# An antibody Fv against a Tessaracoccus fibronectin type-III domain protein

The binder covers a patch of largely hydrophobic strands, bordered by loops and short, aspartate-bearing helices, on a fibronectin type-III domain-containing protein from Tessaracoccus. All structures and outcomes here are computed, not measured.

Target sequence: MSGFKTQLSRLTRLPWCCRPPAAPSGLTATPGGGSAEVQVTWDPLAASASVAHYRVYRRKTTGQFDLLAVVTADALGLLEPGRLGVVDAPDYWPWPSGGDPSAERCYAVSAVSTRGLEGPMSGLACALPL

Starting Fv: VH: QVQLVQSGAEVKKPGSSVKVSCKASGGRVRRAYISWVRQAPGQGLEWMGGILIKSGTANYAQKFQGRVTITADESTSTAYMELSSLRSEDTAVYYCARINLLLLYFEFWGQGTLVTVSS VL: DIQMTQSPSSLSASVGDRVTITCRASQSDGYGVNWYQQKPGKAPKLLIYAADELESGVPSRFSGSGSGTDFTLTISSLQPEDFATYYCQQGTISLSTFGQGTKVEIK

Predicted starting complex, target first:
Amino acid sequence: MSGFKTQLSRLTRLPWCCRPPAAPSGLTATPGGGSAEVQVTWDPLAASASVAHYRVYRRKTTGQFDLLAVVTADALGLLEPGRLGVVDAPDYWPWPSGGDPSAERCYAVSAVSTRGLEGPMSGLACALPL
Amino acid sequence: QVQLVQSGAEVKKPGSSVKVSCKASGGRVRRAYISWVRQAPGQGLEWMGGILIKSGTANYAQKFQGRVTITADESTSTAYMELSSLRSEDTAVYYCARINLLLLYFEFWGQGTLVTVSS
Amino acid sequence: DIQMTQSPSSLSASVGDRVTITCRASQSDGYGVNWYQQKPGKAPKLLIYAADELESGVPSRFSGSGSGTDFTLTISSLQPEDFATYYCQQGTISLSTFGQGTKVEIK
């Protein structure tokens, strides 16, 4: 987990071609189709942003974020047409989610460039699972 | 919990085809992505391709494009891998494995299916 | 396509030795690599994901490090059950690549 989020002081020294991607937009969290599922989706960044993948974070009750998932561009449309996404459920994650699976879950997403540079997180999207 | 059970060993002649099955159970099987990975005797792991069971969307490694066909039957939660035009170098153990779609590692593996190609 | 190159291809070591295996990816994906252990006749077993995250139930003598294109698996004090072949792996949903493997043998 450590080392995923920081590099701000280095970002201002990068040339234009090597700056991190912008925060993703259109983040939505809704109850999924199955028990305790939350579907998290967002709009892909433009091809010019050179995104390698997206990192999906889930907020803990402490306010800190856990890395939940890595979603690559080839997942486009798997959950919703034209959108990227992941389904979060209690039996999917390989490491502690940091909370009650029936409680409200809040998510943020960042993009990582093909050069390995992670941009800022989106705003939060939250859902209460069913 | 999650289990992947593969069909039994096969002995095949050169030029023929083999079809190996992988039945998934446990967990949320309708959201499973099943990959096929082979290993020739004394050799390393080689990813062949995979399939999302719900959609039937398959992906293939370039090396196997044109010789491998991966399919799925959502109603039985079973993935299939068919390799055609078999050669002796296709002798290997063929594994199915479920990828963790969140973190992109192979979290569950089938027991493996030995396919022997000999004249 | 991503190519994964492991080094060394094999090594001989004694119980108690510190063992280091490296993996180089032809390009960075910002995620890192996953490391697997495989014993003869068995399917691979996940040890480490995302370069440095230890899988549940894996002994703490295993650790991973690295970023960008260069990654390392370390066994701090080799045990008899650690003699096996180790693989690094990287990929997306539609494409996955394993390193060629590193066989760790008894000296």

Numbering runs sequentially along each chain. Each mutant is built on the baseline, the best design so far, and compared with it.

## The edges of the site and heavy-chain CDR3

Do heavy-chain Arg28Phe and Leu101Ser together hurt predicted binding? Yes, it suffers. Arg28 forms salt bridges with target Glu37 and Asp91, which phenylalanine cannot make, while Leu101 only grazes target Val70. The mutant has no reliable pose, so blaming the lost charge is an inference.

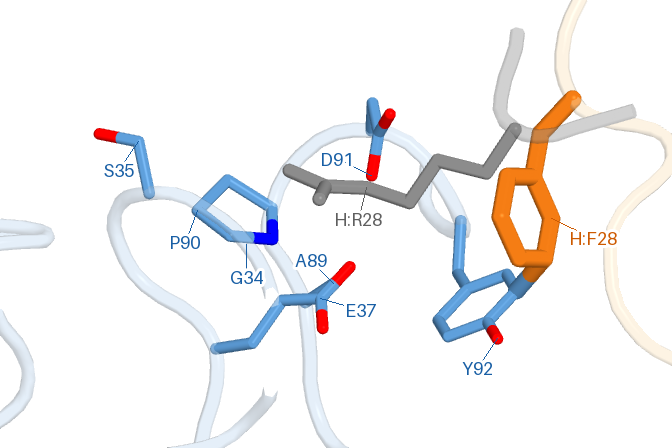
Heavy-chain Arg28Phe near target Glu37, Asp91 and Tyr92, with the old side chain gray, the new one orange and target residues blue. In every panel, a dashed line is a polar contact in that particular model; the text counts only contacts that most of the models share.

Gain, loss or no change from light-chain Ser94Asn? A predicted loss. Serine hydrogen-bonds to target Asp74 through both backbone and side chain. The mutant cannot be placed confidently, but the longer amide may fit this pairing poorly.

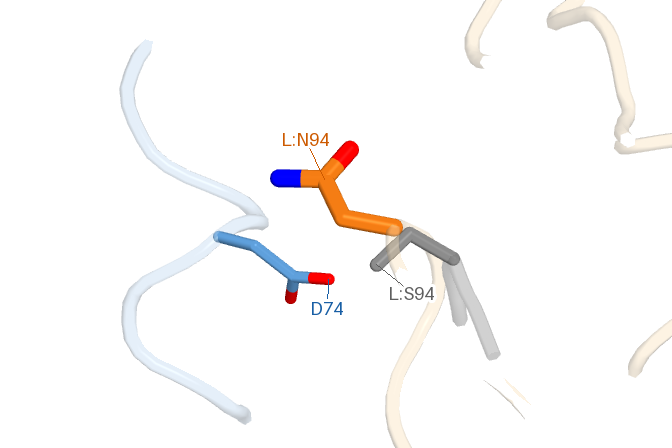
Light-chain Ser94Asn beside target Asp74.

Does binding survive heavy-chain Leu103Trp intact? Yes, the prediction is about level. Leucine rests against target Pro94 and Trp95; tryptophan instead meets Leu67 and Leu68 and hydrogen-bonds to the Leu68 backbone. One hydrophobic contact apparently replaces another, and leucine stays.

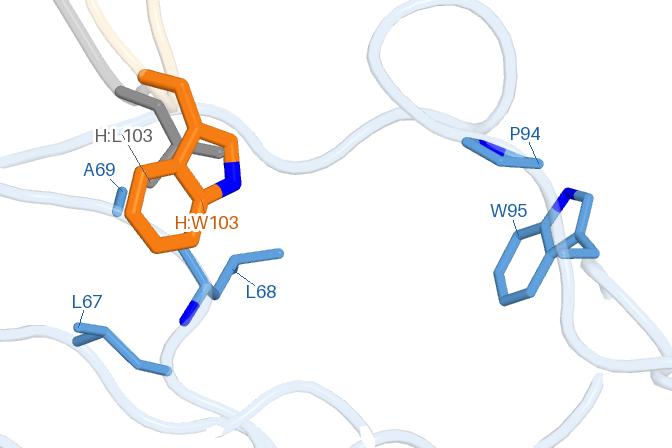
Heavy-chain Leu103Trp among target Leu67, Leu68, Pro94 and Trp95.

Is binding diminished by light-chain Gly30Asp with Tyr49Val? Yes, it is predicted to be. The Gly30 backbone hydrogen-bonds to target Arg55, and Tyr49 lies against target Trp95. Valine may lack the reach, but without a dependable pose neither substitution can be singled out.

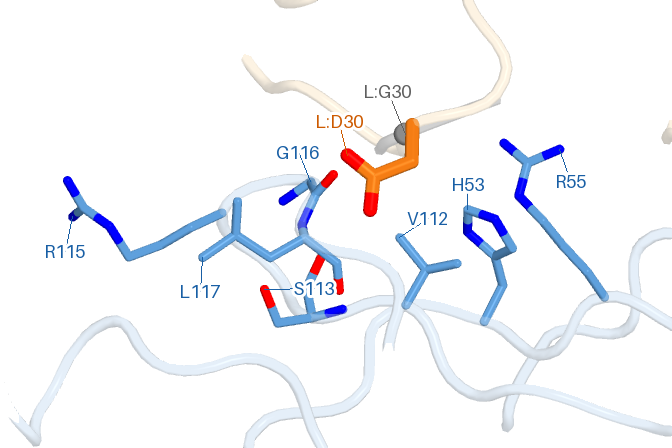
Light-chain Gly30Asp near target His53 and Arg55, with the mutant superposed on the earlier pose.

Would heavy-chain Gly27Tyr bind more weakly than the baseline, or more strongly? More weakly, the prediction suggests. Glycine only brushes target Asp91, and the mutant finds no convincing pose. A ring might crowd this edge or restrict the loop carrying Arg28.

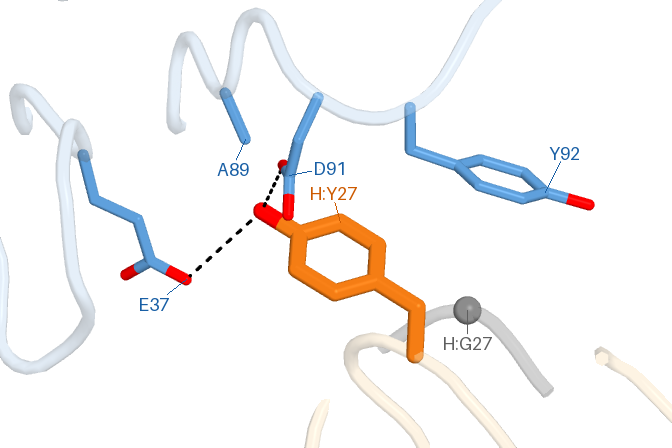
Heavy-chain Gly27Tyr near target Glu37, Asp91 and Tyr92.

## The strand face and the Tyr92 helix

Would light-chain Tyr31Ser be preferred over the baseline? Yes, it is predicted to bind far better, and it becomes the baseline. Tyrosine presses on target Val70, whereas serine only skims His53, Val70 and Thr72. Heavy-chain Leu103 now reaches target Leu67 and Leu68, although heavy-chain Leu104 leaves Val70. Removing the ring probably lets the Fv settle differently against the strands.

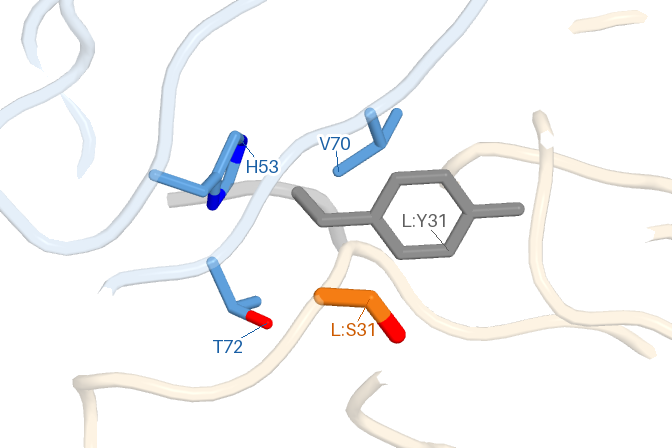
Light-chain Tyr31Ser near target His53, Val70 and Thr72, with the earlier binder superposed on the mutant's pose.

Do light-chain Gly30Ser, Glu53Ile and Ile93Leu hurt binding? No, they are predicted to help, and all three carry forward. Position 30 loses a backbone hydrogen bond to target His53. Position 53 trades a salt bridge with target Arg55 for hydrophobic contact with Leu67. Leu93 keeps target Ala75, leaves Leu78 and adds a backbone hydrogen bond to Asp74. Either new interaction could account for the gain.

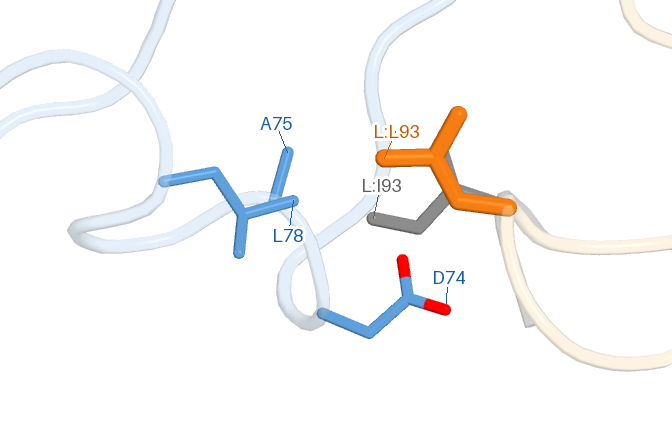
Light-chain Ile93Leu beside target Asp74, Ala75 and Leu78.

What is the net effect of heavy-chain Gly27Ala, Arg31Asp and Leu102Pro? A predicted loss. Ala27 gains contact with target Asp91. Pro102 keeps the backbone hydrogen bond to target Val70, exchanging Leu68 for Tyr92 and Trp93. Asp31 gives up arginine's contact with target Val87 and brings negative charge to an acidic region, a plausible but unisolated cause.

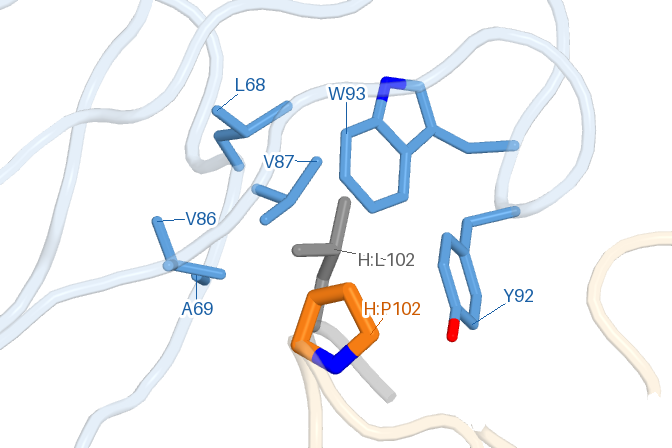
Heavy-chain Leu102Pro among target Leu68, Ala69, Val86, Tyr92 and Trp93.

Does binding survive heavy-chain Glu107Asp with light-chain Gly91Ser? Yes, it improves in the prediction, and this pair joins the baseline. Glu107 hydrogen-bonds to target Tyr92 but sits near the like-charged Asp91; the shorter aspartate withdraws, perhaps easing repulsion. Light-chain position 91 just grazes target Thr72 either way. Heavy-chain Arg31 and Asn100 gain contacts with Tyr92, and heavy-chain Gln1 with target Trp95.

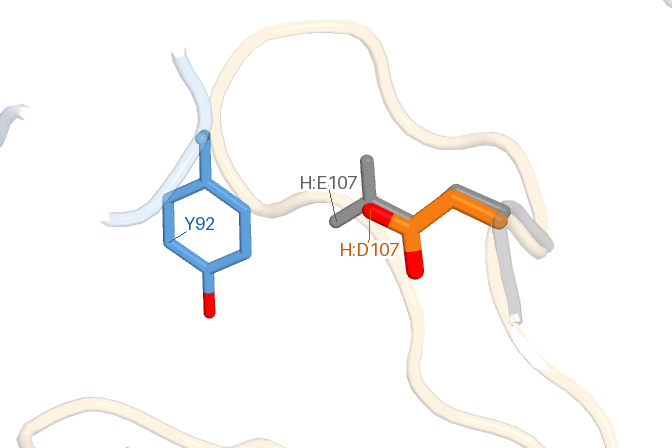
Heavy-chain Glu107Asp near target Tyr92.

Is binding diminished in heavy-chain Ile99Trp? Yes, the predicted drop is large. Isoleucine scarcely reaches target Tyr92, and tryptophan makes no lasting target contact. Heavy-chain Arg31 and Arg98 lose their hold on Tyr92, suggesting that the bulk displaces its neighbors. New salt bridges to target Asp91 and Arg55 do not compensate.

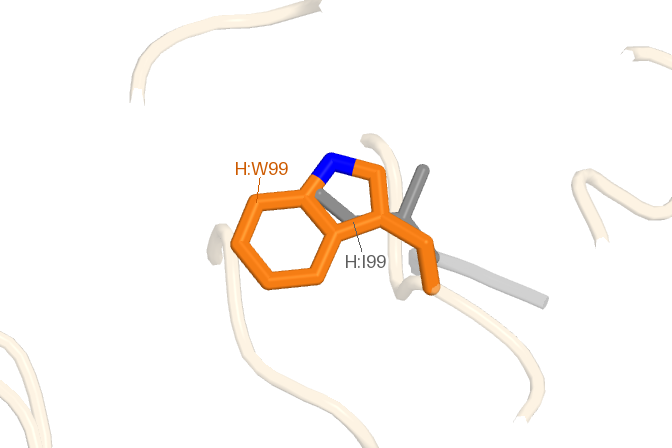
Heavy-chain Ile99Trp, with no target residue close enough to draw.

Would heavy-chain Arg30Lys and Leu101Gln with light-chain Thr92Asn bind more weakly or more strongly? More weakly, by prediction. Lys30 keeps the charge but loses arginine's salt bridge to target Glu37 and its hydrogen bond to the Gly33 backbone. Gln101 largely lets go of target Tyr92. Asn92 touches target Thr72 and Asp74 without threonine's hydrogen bond to Asp74. Any of these could contribute.

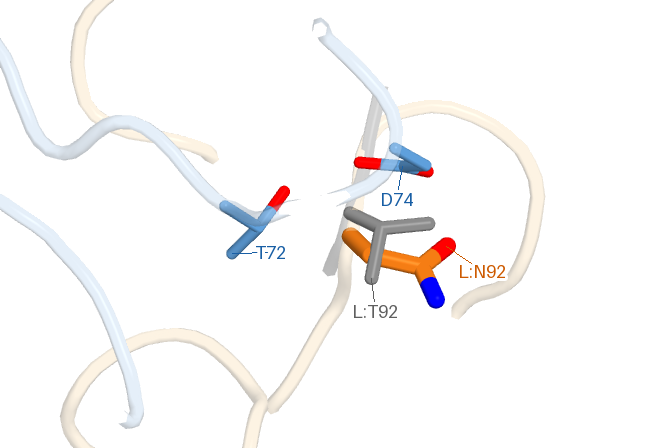
Light-chain Thr92Asn beside target Thr72 and Asp74.

## The light-chain loops and their heavy-chain neighbors

Would light-chain Asp29Met be preferred over the baseline? No, neither is predicted to bind better, so aspartate stays. Both side chains merely brush target Ala52 and Thr72, which may explain why removing the charge matters so little.

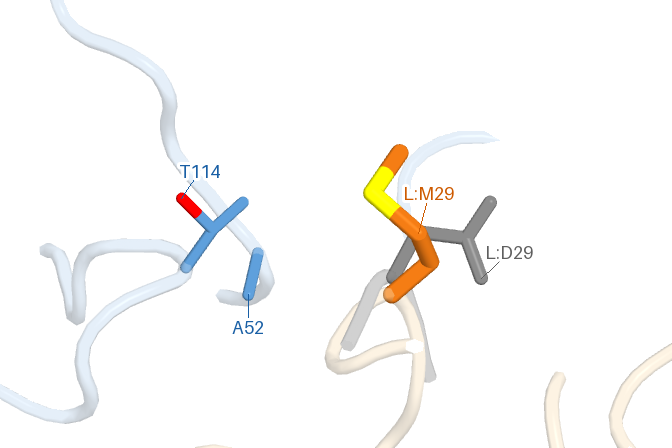
Light-chain Asp29Met near target Ala52 and Thr114.

Does heavy-chain Leu101Ile with light-chain Ser30Asp and Ser91Ile hurt binding? Yes, predicted binding suffers badly. Ile101 still meets target Tyr92. Asp30 adds contact with target Ala52 and retains the backbone hydrogen bond to His53 that Ser30 makes in this baseline. Ile91 loses serine's faint touch on target Thr72. These local changes explain little, but heavy-chain Arg31 and Arg98 again release Tyr92.

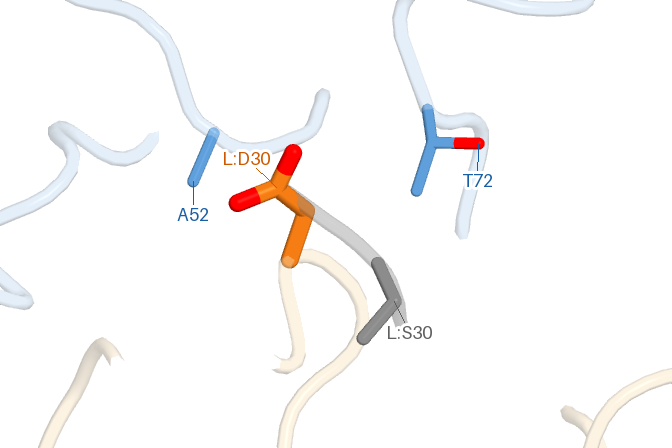
Light-chain Ser30Asp near target Ala52 and Thr72.

Gain, loss or no change from light-chain Gly32Pro? Essentially no predicted change, and glycine remains. Proline fits against target His53 and Val70, which glycine hardly reaches. However, light-chain hydrogen bonds from Ser28 to target Thr114 and from Ala50 to target Arg55 disappear, possibly cancelling the benefit.

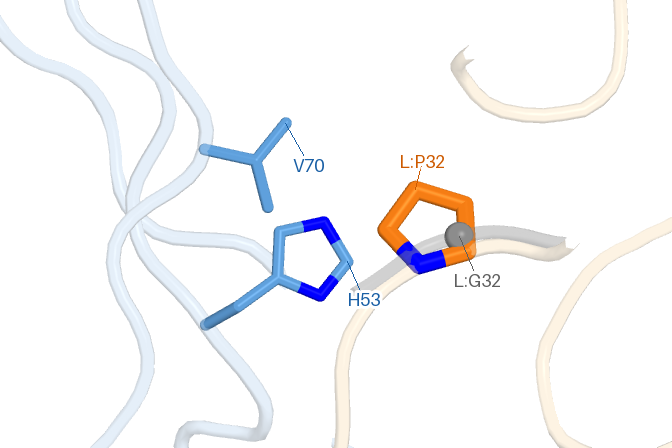
Light-chain Gly32Pro beside target His53 and Val70.

Does binding survive heavy-chain Leu103His with light-chain Ala50Trp? No, it weakens sharply in the model. Leu103 covers target Leu67, Leu68 and Ala69, while the more polar histidine makes only glancing contact. Trp50 reaches target Leu67, Ala69 and Val70 but loses alanine's backbone hydrogen bond to Arg55. The indole may intrude on the patch that Leu103 occupied.

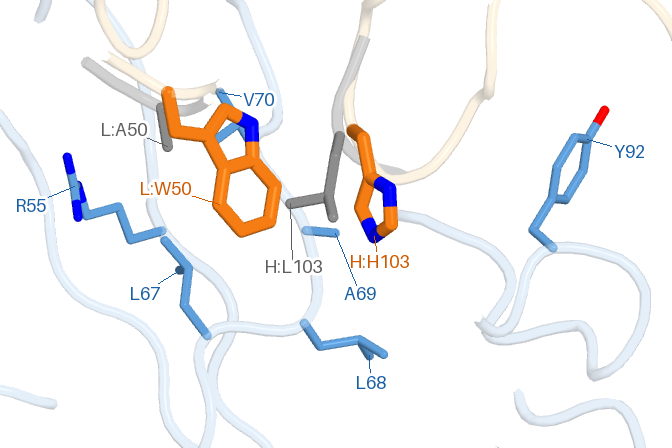
Heavy-chain Leu103His and light-chain Ala50Trp near target Arg55, Leu67, Leu68, Ala69 and Val70.

Is binding diminished by heavy-chain Arg31Val with light-chain Ser28Leu? Yes, greatly, according to the prediction. Arg31 bridges to target Glu37, lies against Val87 and bonds to Tyr92 through its backbone; valine sustains none of this. Leu28 still touches target Thr114 but lacks serine's hydrogen bond. Heavy-chain Arg98, Asn100 and Leu101 also leave Tyr92, making the lost arginine the likelier cause.

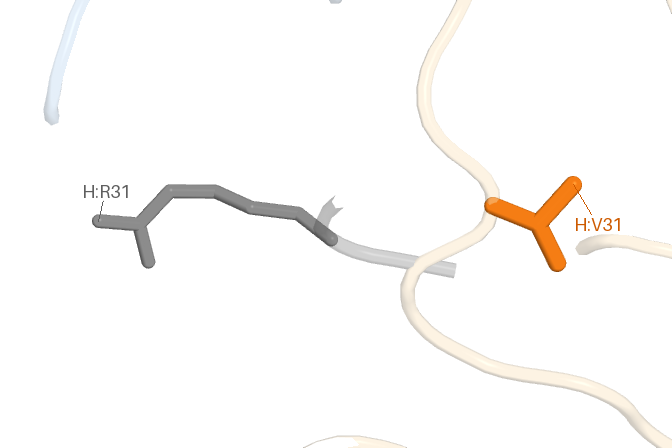
Heavy-chain Arg31Val, with the earlier binder superposed on the mutant's pose and no target residue close enough to draw.

Would heavy-chain Leu101Ser with light-chain Ser28Asp and Ala50Trp bind more weakly or more strongly? More weakly is the expectation. Ser101 largely gives up leucine's contact with target Tyr92, and Asp28 loses the hydrogen bond to target Thr114. Trp50 again sacrifices the Arg55 bond, here touching target His53, Leu67 and Val70. The substitutions cannot be separated, though both mutants carrying Trp50 fall short.

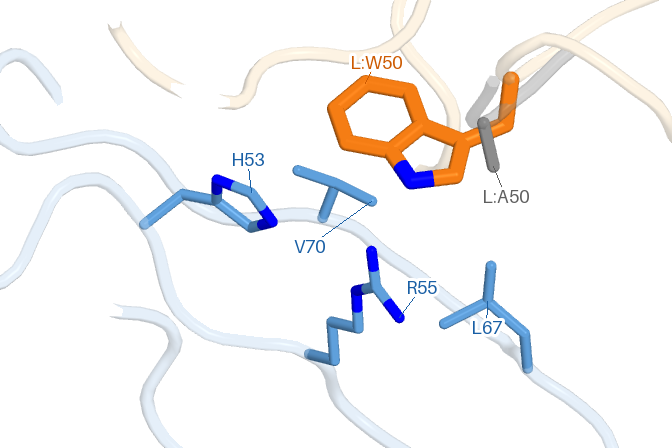
Light-chain Ala50Trp among target His53, Arg55, Leu67 and Val70.

## What this surface asks of a binder

The best design carries heavy-chain Glu107Asp and light-chain Gly30Ser, Tyr31Ser, Glu53Ile, Gly91Ser and Ile93Leu. It has a confidently modelled interface and is predicted to bind far better than the starting Fv.

Final Fv: VH: QVQLVQSGAEVKKPGSSVKVSCKASGGRVRRAYISWVRQAPGQGLEWMGGILIKSGTANYAQKFQGRVTITADESTSTAYMELSSLRSEDTAVYYCARINLLLLYFDFWGQGTLVTVSS VL: DIQMTQSPSSLSASVGDRVTITCRASQSDSSGVNWYQQKPGKAPKLLIYAADILESGVPSRFSGSGSGTDFTLTISSLQPEDFATYYCQQSTLSLSTFGQGTKVEIK

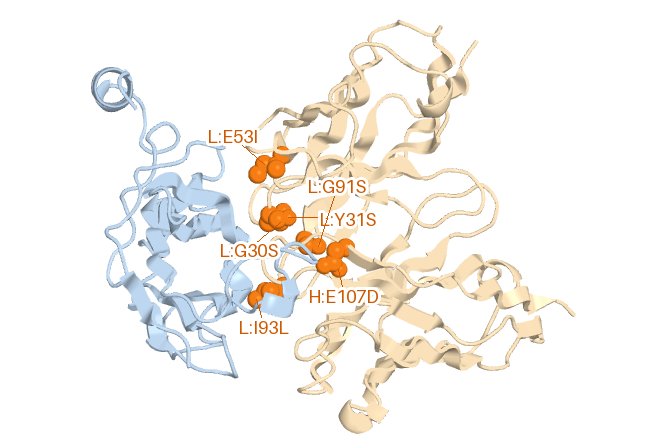
The final complex, with the target pale blue, the binder pale orange and side chains that differ from the start as orange spheres.

The predictions favor hydrophobic side chains over target Leu67, Leu68 and Ala69, supplied by heavy-chain Leu102 and Leu103 and light-chain Ile53, with the Leu102 backbone bonded to target Val70. They favor enclosing target Tyr92 with heavy-chain Arg31, Arg98, Asn100 and Leu101. The acidic edge suits arginines: heavy-chain 30 and 31 pair with target Glu37, and 28 lies against Asp91.

On the light chain, small hydroxyl side chains appear to fit best: Thr92 and Ser94 at target Asp74, and Ser28 at target Thr114. A small residue at light-chain 31 brings the clearest predicted gain.

The predictions argue against aromatic bulk at heavy-chain 27 and 99 and light-chain 31, and against asparagine at light-chain 94. Less certainly, because these were only changed in combination, they discourage tryptophan at light-chain 50, a long acidic side chain near target Asp91, and replacing the heavy-chain CDR1 arginines.